Engineer: The target is the MPN domain of UPF0758 protein FN0909 from Fusobacterium nucleatum subsp. nucleatum: KISNKDILLKYLRNKIGYEEIEKFYVIYLSSSNEVIEFEENSVGTLDRSSVYPREIYKKVINLNAKSIILAHNHPSDNITPSKSDIELTNEIAKGLKNFGALLIEHIIITKNSYFSFLEEGLI

The starting design is a 70-residue minibinder: SKEKAKKAVKSILEDYLNEEDPEEAFEELKKYMDPGTYIGMLLWYKEGKRSPKGREEFIKLAKEYIEENS

Backbone model:
Amino acid sequence: KISNKDILLKYLRNKIGYEEIEKFYVIYLSSSNEVIEFEENSVGTLDRSSVYPREIYKKVINLNAKSIILAHNHPSDNITPSKSDIELTNEIAKGLKNFGALLIEHIIITKNSYFSFLEEGLI
Amino acid sequence: SKEKAKKAVKSILEDYLNEEDPEEAFEELKKYMDPGTYIGMLLWYKEGKRSPKGREEFIKLAKEYIEENS
Repeated sequence: KISNKDILLKYLRNKIGYEEIEKFYVIYLSSSNEVIEFEENSVGTLDRSSVYPREIYKKVINLNAKSIILAHNHPSDNITPSKSDIELTNEIAKGLKNFGALLIEHIIITKNSYFSFLEEGLI
Repeated sequence: SKEKAKKAVKSILEDYLNEEDPEEAFEELKKYMDPGTYIGMLLWYKEGKRSPKGREEFIKLAKEYIEENS
């Protein structure tokens, strides 16, 4: 289980916390919490990034990942997850279980703060 | 312990600066770090191998960790 850690949050803030549009990133982990891959799972749209759960599942299978961490930013600096954020998170968590994998964390990172789905009991 | 984690980070930094593989030092670090902190440190290390900017940031982070409240 992931404890909230300042170093991971600092990394995420540096990587995406200052982005002007929403971007989603996925960290793919082995059973021993080694990072297999960290990549953006958003394909640019005309006005907003989209997350494609099917691509996440494909990567989990191909990489033989045992867990993932989701992260995305809110350019508004508002850490409150949207209804869409919650629905997407639940969809991905449910789908991952079908492959014997787990969604262990979803972090919303902003310039000044963060929201953890794990800390808040949403996963 | 915090001191053992700092020692492991120091070894990682030494290996990194000497262009040596820090695998053993990361295995040691994993013993003394919570999973979230470990994953973060590993991501910063990987970023450091990708670009000169990432290298600078990893070195700065590692030094800050070593110097933090011992």

Where do they meet?

Analyst: The binder's third helix, with help from its second and fourth, lies against a target helix bearing Ile7, Tyr11 and Lys15. The site extends over target strand residues Leu29 and Phe38 and the loop from Ser32 to Val35. All structures and binding effects here are computed, not measured.

Engineer: The first round puts isoleucine in place of Thr37, a third-helix residue resting against target Ile7. How does it fare?

Analyst: It ranks worse than the start, which remains the running best. No reliable bound arrangement emerges, so contacts cannot explain the decline.

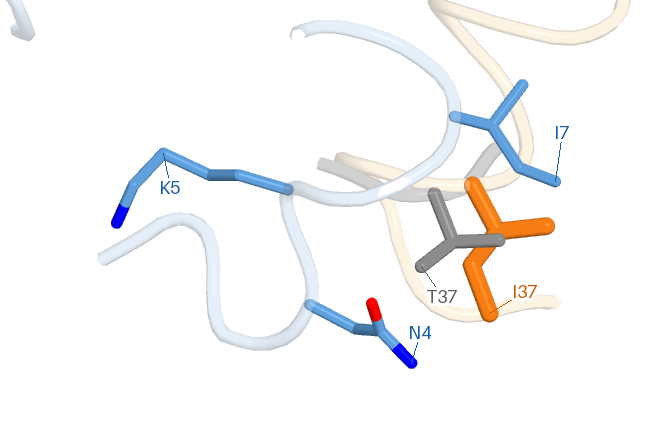
Isoleucine (orange) in place of binder Thr37 (gray), with target Asn4, Lys5 and Ile7 (blue). Only one of the repeated predictions is pictured each time, with dashes for its possible hydrogen bonds; the text counts only contacts that most of the models share.

Engineer: What about tyrosine in place of Gly40, which sits on the same helix and grazes target Ile7 and Leu8?

Analyst: The mutation is predicted to be severely damaging and is dropped. The binder's placement becomes uncertain, perhaps because a ring cannot fit where the helix passes so near the target.

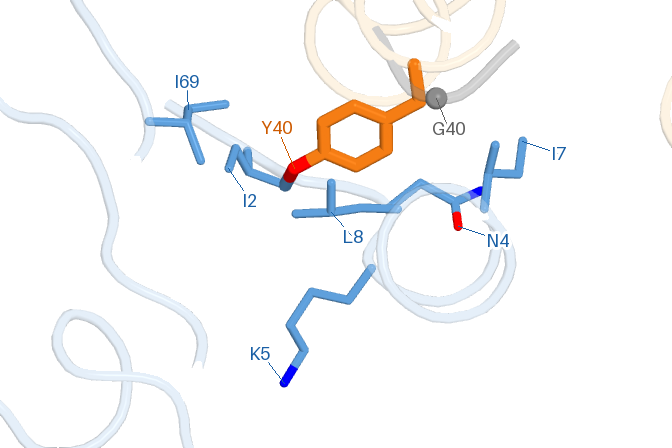
Tyrosine in place of binder Gly40, with target Ile7, Leu8 and Ile69.

Engineer: One turn along, binder Leu43 contacts target Tyr11, Val35 and Phe38. What does isoleucine in its place do?

Analyst: It ranks far worse, so leucine stays. There is no trustworthy complex to inspect. The two residues are equally large, but isoleucine branches nearer the backbone, which may suit both the helix and this hydrophobic patch less well.

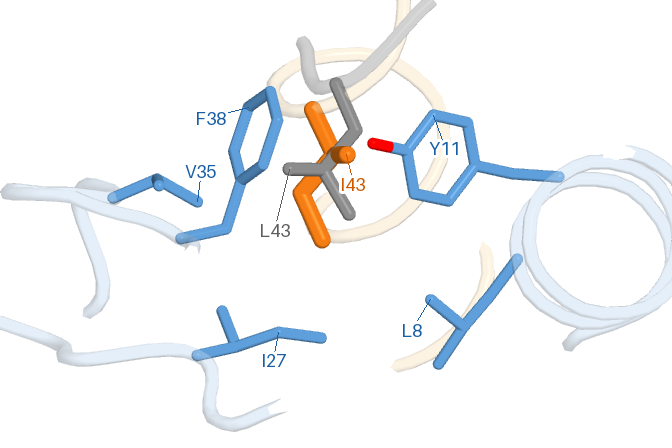
Isoleucine in place of binder Leu43, with target Tyr11, Val35 and Phe38.

Engineer: Its neighbor Trp44 hydrogen-bonds to the backbone of target Ile7 and lies against target Lys10, Tyr11 and Asn14. And with asparagine in place of Trp44?

Analyst: Predicted affinity is much lower, and tryptophan is retained. The binding mode is unresolved, but asparagine is probably too small to cover that surface while reaching the same backbone.

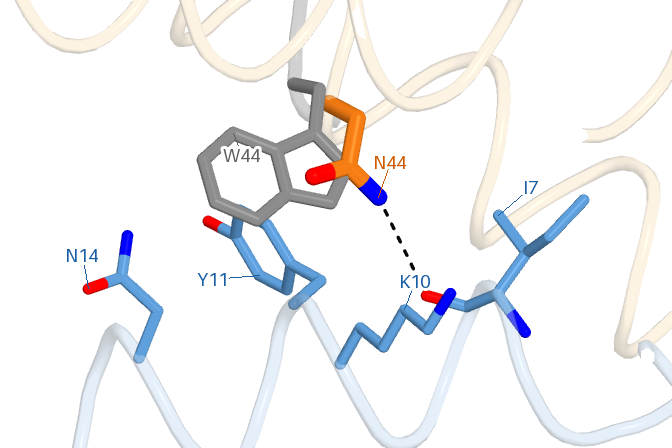
Asparagine in place of binder Trp44, with target Ile7, Lys10, Tyr11 and Asn14.

Engineer: This round pairs methionine in place of Arg50 with tyrosine in place of Leu61. The arginine sits near target Lys15, also positive, while the fourth-helix leucine touches target Ile7. What happens?

Analyst: The modelled interface deteriorates, and neither is kept. Met50 has no stable partner, Tyr61 meets target Lys10, and binder Thr37 and Leu42 lose their packing on target Ile7 and Glu34, respectively. Those losses may outweigh any relief of charge repulsion, though the mutations' effects cannot be separated.

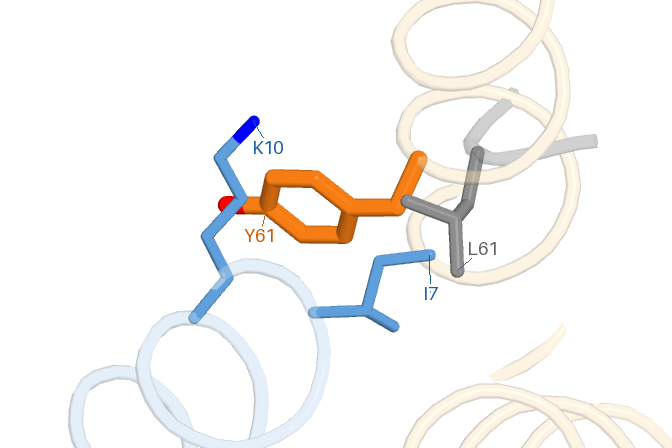
Tyrosine in place of binder Leu61, with target Ile7 and Lys10.

Engineer: Early in the third helix, Gly36 only brushes target Ile2 and Leu8. What about tyrosine in place of Gly36?

Analyst: It ranks far better and becomes the running best. The tyrosine nestles among target Lys5, Leu8, Ile69, Ile104, Glu105 and Leu118, and hydrogen-bonds to the Ile104 backbone. It likely fills a vacant pocket, burying its ring while giving its hydroxyl a partner.

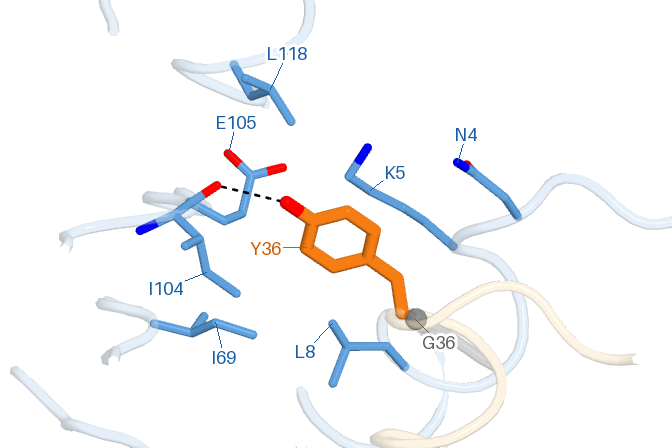
Tyrosine in place of binder Gly36, with target Leu8, Ile69, Ile104 and Leu118.

Engineer: In that design, binder Thr37 touches target Ile7 and hydrogen-bonds to the backbone of target Asn4. How does asparagine in its place compare?

Analyst: It is computed to be favorable and joins Tyr36 in the running best. Asn37 bonds to the target backbone at Asn4, Asp6 and Ile7 and packs against Lys5 and Ile7. Its amide, both donor and acceptor, seems well matched to the exposed backbone where that target helix begins. Binder Ile39, Leu43 and Lys46 also gain contacts with target Ile69, Ile27 and Phe38, respectively.

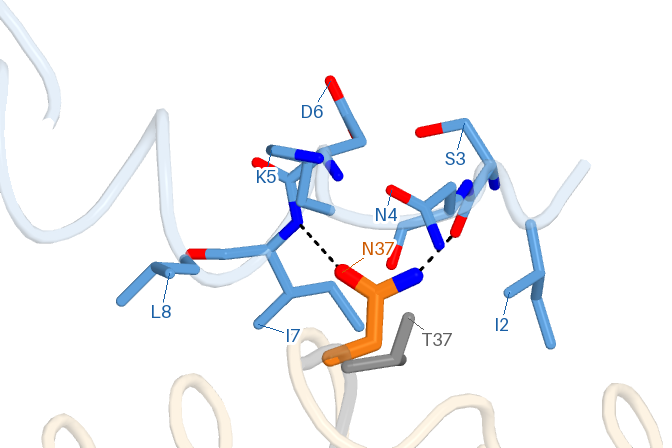
Asparagine in place of binder Thr37, with target Asn4, Lys5, Asp6 and Ile7.

Engineer: Binder Gly40 still skims target Ile7 and Leu8. What does isoleucine in its place give?

Analyst: A design that ranks far worse and is set aside. It has no dependable docking position; I suspect the branched side chain holds the two helices apart.

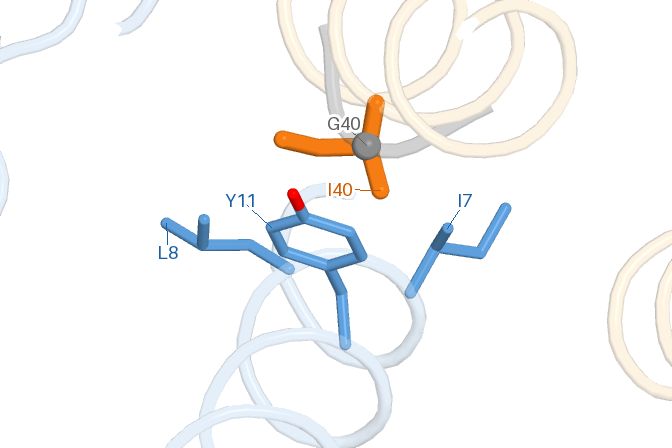
Isoleucine in place of binder Gly40, with target Ile7, Leu8 and Tyr11.

Engineer: Next come tyrosine in place of Lys30 and leucine in place of Asn37. The second-helix lysine forms a salt bridge with target Glu34 and bonds to the backbone of target Ser32, while the asparagine holds the start of the target helix. The result?

Analyst: Together they are computed to be unfavorable, so the running best stands. Tyr30 keeps the backbone bond and lies against target Ser32 and Asn33, but the salt bridge is gone. Leu37 touches target Asn4 and Ile7 without hydrogen bonds, and binder Tyr36 switches its bond from target Ile104 to Glu105. Lost polar pairing at either mutated position could be responsible.

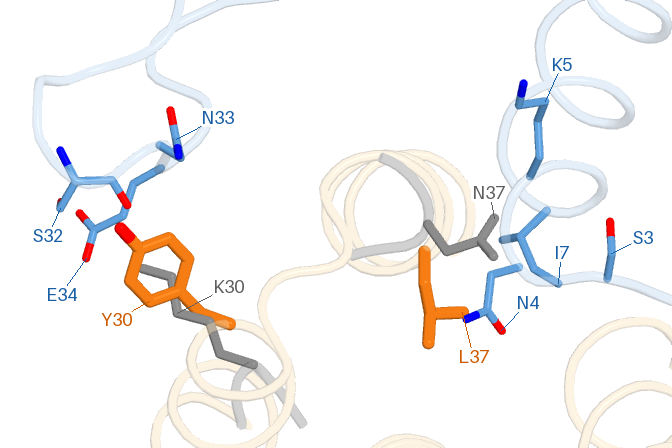
Tyrosine in place of binder Lys30 and leucine in place of Asn37, with target Asn4, Ile7, Ser32 and Glu34.

Engineer: And valine in place of Gly40, at that light contact with target Ile7 and Leu8?

Analyst: The modelled interface deteriorates sharply, and glycine stays. Valine does pack against both residues, but binder Tyr36 loses contact with target Lys5 and Ile69, and binder Lys30 loses its bond to target Ser32. The added bulk probably shifts the binder out of register.

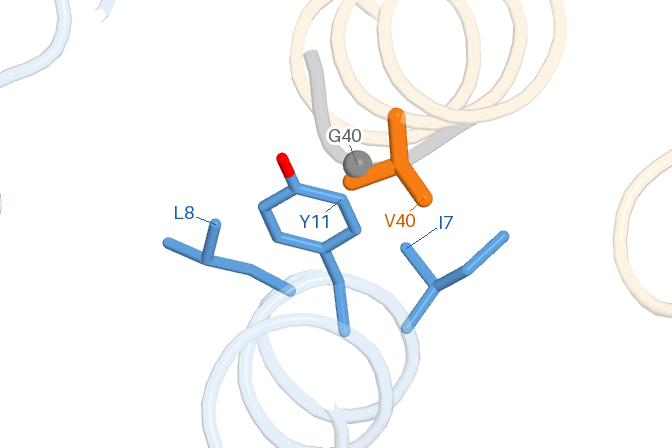
Valine in place of binder Gly40, with target Ile7, Leu8 and Tyr11.

Engineer: How about glutamate in place of Asn37, the residue bonded to the target backbone at Asn4, Asp6 and Ile7?

Analyst: It is predicted to be tolerated, ranking about level, and the running best keeps asparagine. Glu37 packs against target Asn4 and Ile7, with a backbone-to-backbone bond to Asn4. The other bonds disappear, as does some packing farther along the binder helix, so the contacts do not readily explain the tie.

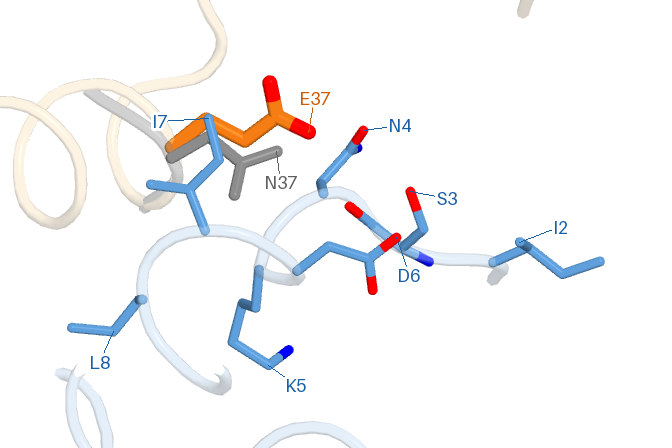
Glutamate in place of binder Asn37, with target Asn4, Asp6 and Ile7.

Engineer: Binder Leu43 now sits among target Tyr11, Ile27, Val35 and Phe38. What follows from alanine in its place?

Analyst: Predicted affinity is far lower, so leucine remains. Alanine reaches only Tyr11 and Phe38 of that group, and binder Trp44 loses its bond to target Ile7. A methyl group likely leaves the patch underfilled. Taken with the isoleucine result, this suggests that both size and shape matter.

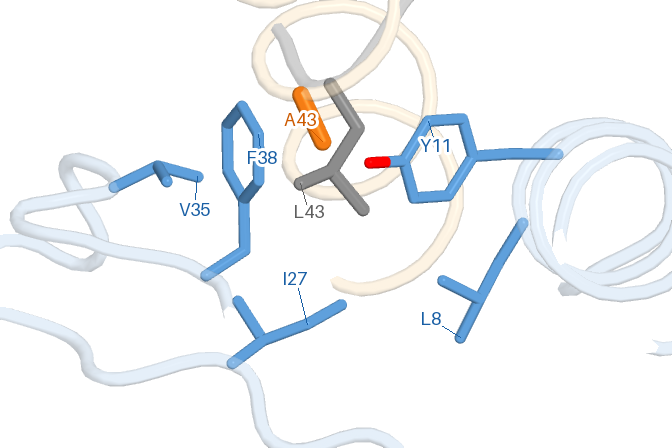
Alanine in place of binder Leu43, with target Tyr11, Ile27, Val35 and Phe38.

Engineer: What of phenylalanine in place of Asn37, with its bonds to the target backbone and packing on target Lys5 and Ile7?

Analyst: That ranks far worse and is not carried forward. The ring contacts only target Ile7, and binder Lys30, Ile39 and Leu42 lose contacts along the target loop. Threonine, asparagine and glutamate all seem more at home here, so this position probably prefers a polar group and has little room for a ring.

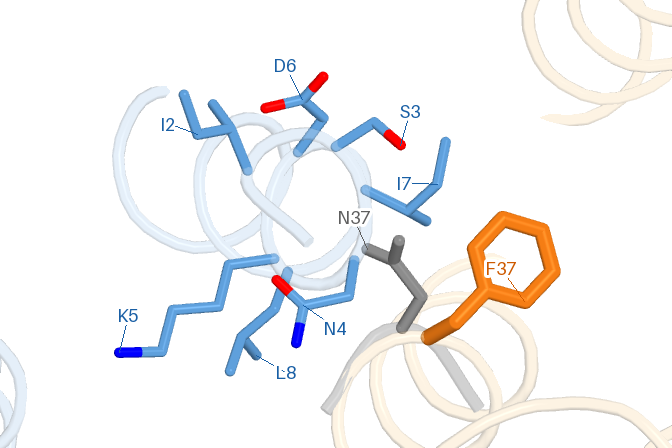
Phenylalanine in place of binder Asn37, with target Asn4, Lys5 and Ile7.

Engineer: This round has valine in place of Lys6 and glutamine in place of Leu42. The first-helix lysine has no lasting target contact; the third-helix leucine leans on target Glu34 and Val35. How does the pair do?

Analyst: It is predicted to be advantageous, and both mutations enter the running best. Gln42 preserves that packing and adds hydrogen bonds to the target backbone at Asn33 and Val35, while Val6 stays off the interface. Binder Tyr38 gains contact with target Asn33, although binder Lys30, Lys46 and Glu47 give up some interactions. Pairing an amide with exposed loop backbone is a plausible reason, but neither mutation appears alone.

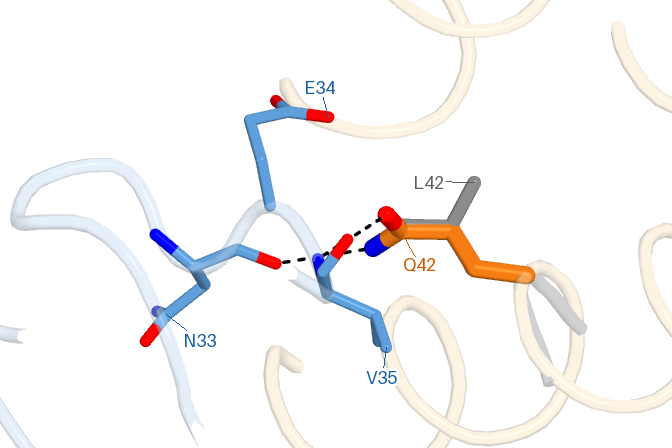
Glutamine in place of binder Leu42, with target Asn33, Glu34 and Val35.

Engineer: On this background, what happens with isoleucine in place of Gly40, which lies just within reach of target Ile7 and Leu8?

Analyst: It is computed to be strongly unfavorable and is discarded. Again the binder cannot be placed with confidence, consistent with a gap too narrow for the side chain.

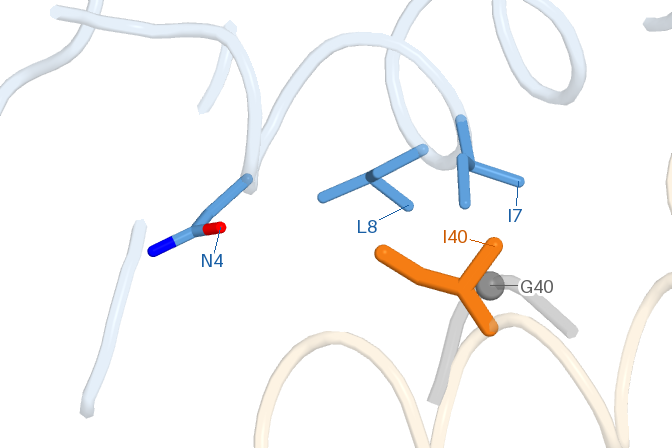
Isoleucine in place of binder Gly40, with target Asn4, Ile7 and Leu8.

Engineer: Consider lysine in place of Glu27 with glutamate in place of Pro52. Binder Glu27, on the second helix, is near the similarly charged target Glu34, and the proline sits in a loop with no regular target partner. What is the effect?

Analyst: Predicted affinity is about the same, leaving the running best unchanged. Neither new residue engages the target steadily, though binder Lys30 regains its bond to target Ser32. The like-charge pairing is gone, but it may have cost little.

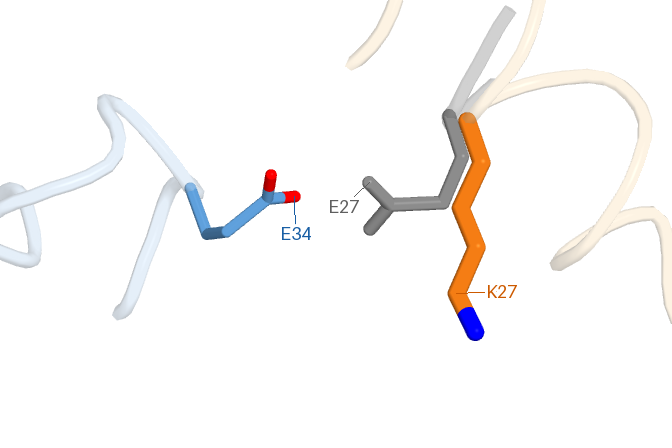
Lysine in place of binder Glu27, with target Glu34.

Engineer: Which design is best overall?

Analyst: The one with valine in place of Lys6, tyrosine in place of Gly36, asparagine in place of Thr37 and glutamine in place of Leu42. It ranks far better than the start, with a confidently predicted interface: SKEKAVKAVKSILEDYLNEEDPEEAFEELKKYMDPYNYIGMQLWYKEGKRSPKGREEFIKLAKEYIEENS

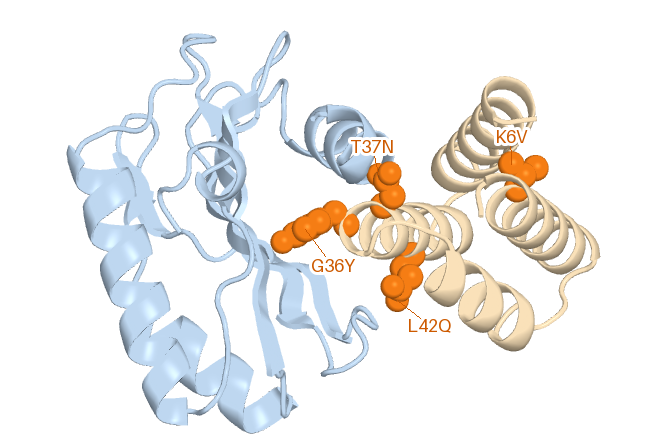
The final complex, with the target pale blue, the binder pale orange and side chains that differ from the start as orange spheres.

Engineer: So what does this target want from a binder?

Analyst: The predictions favor a helix with well-fitted anchors: tyrosine at binder position 36 in the pocket by target Ile104, leucine at 43 on the hydrophobic patch around target Val35 and Phe38, and tryptophan at 44 along target Lys10 and Tyr11. They also favor polar side chains facing exposed target backbone. Asparagine suits binder position 37, with glutamate about level, and glutamine appears to suit 42, though its evidence comes from a paired mutation. At the edge, binder Lys30 retains its salt bridge with target Glu34.

They argue against hydrophobic residues at binder position 37, isoleucine or alanine at 43, and shrinking Trp44 to asparagine. They also distinguish two glycines that start with similarly faint contacts: position 36 rewards a tyrosine, while position 40 is best left as glycine, apparently so that the helix can lie close against target Ile7 and Leu8.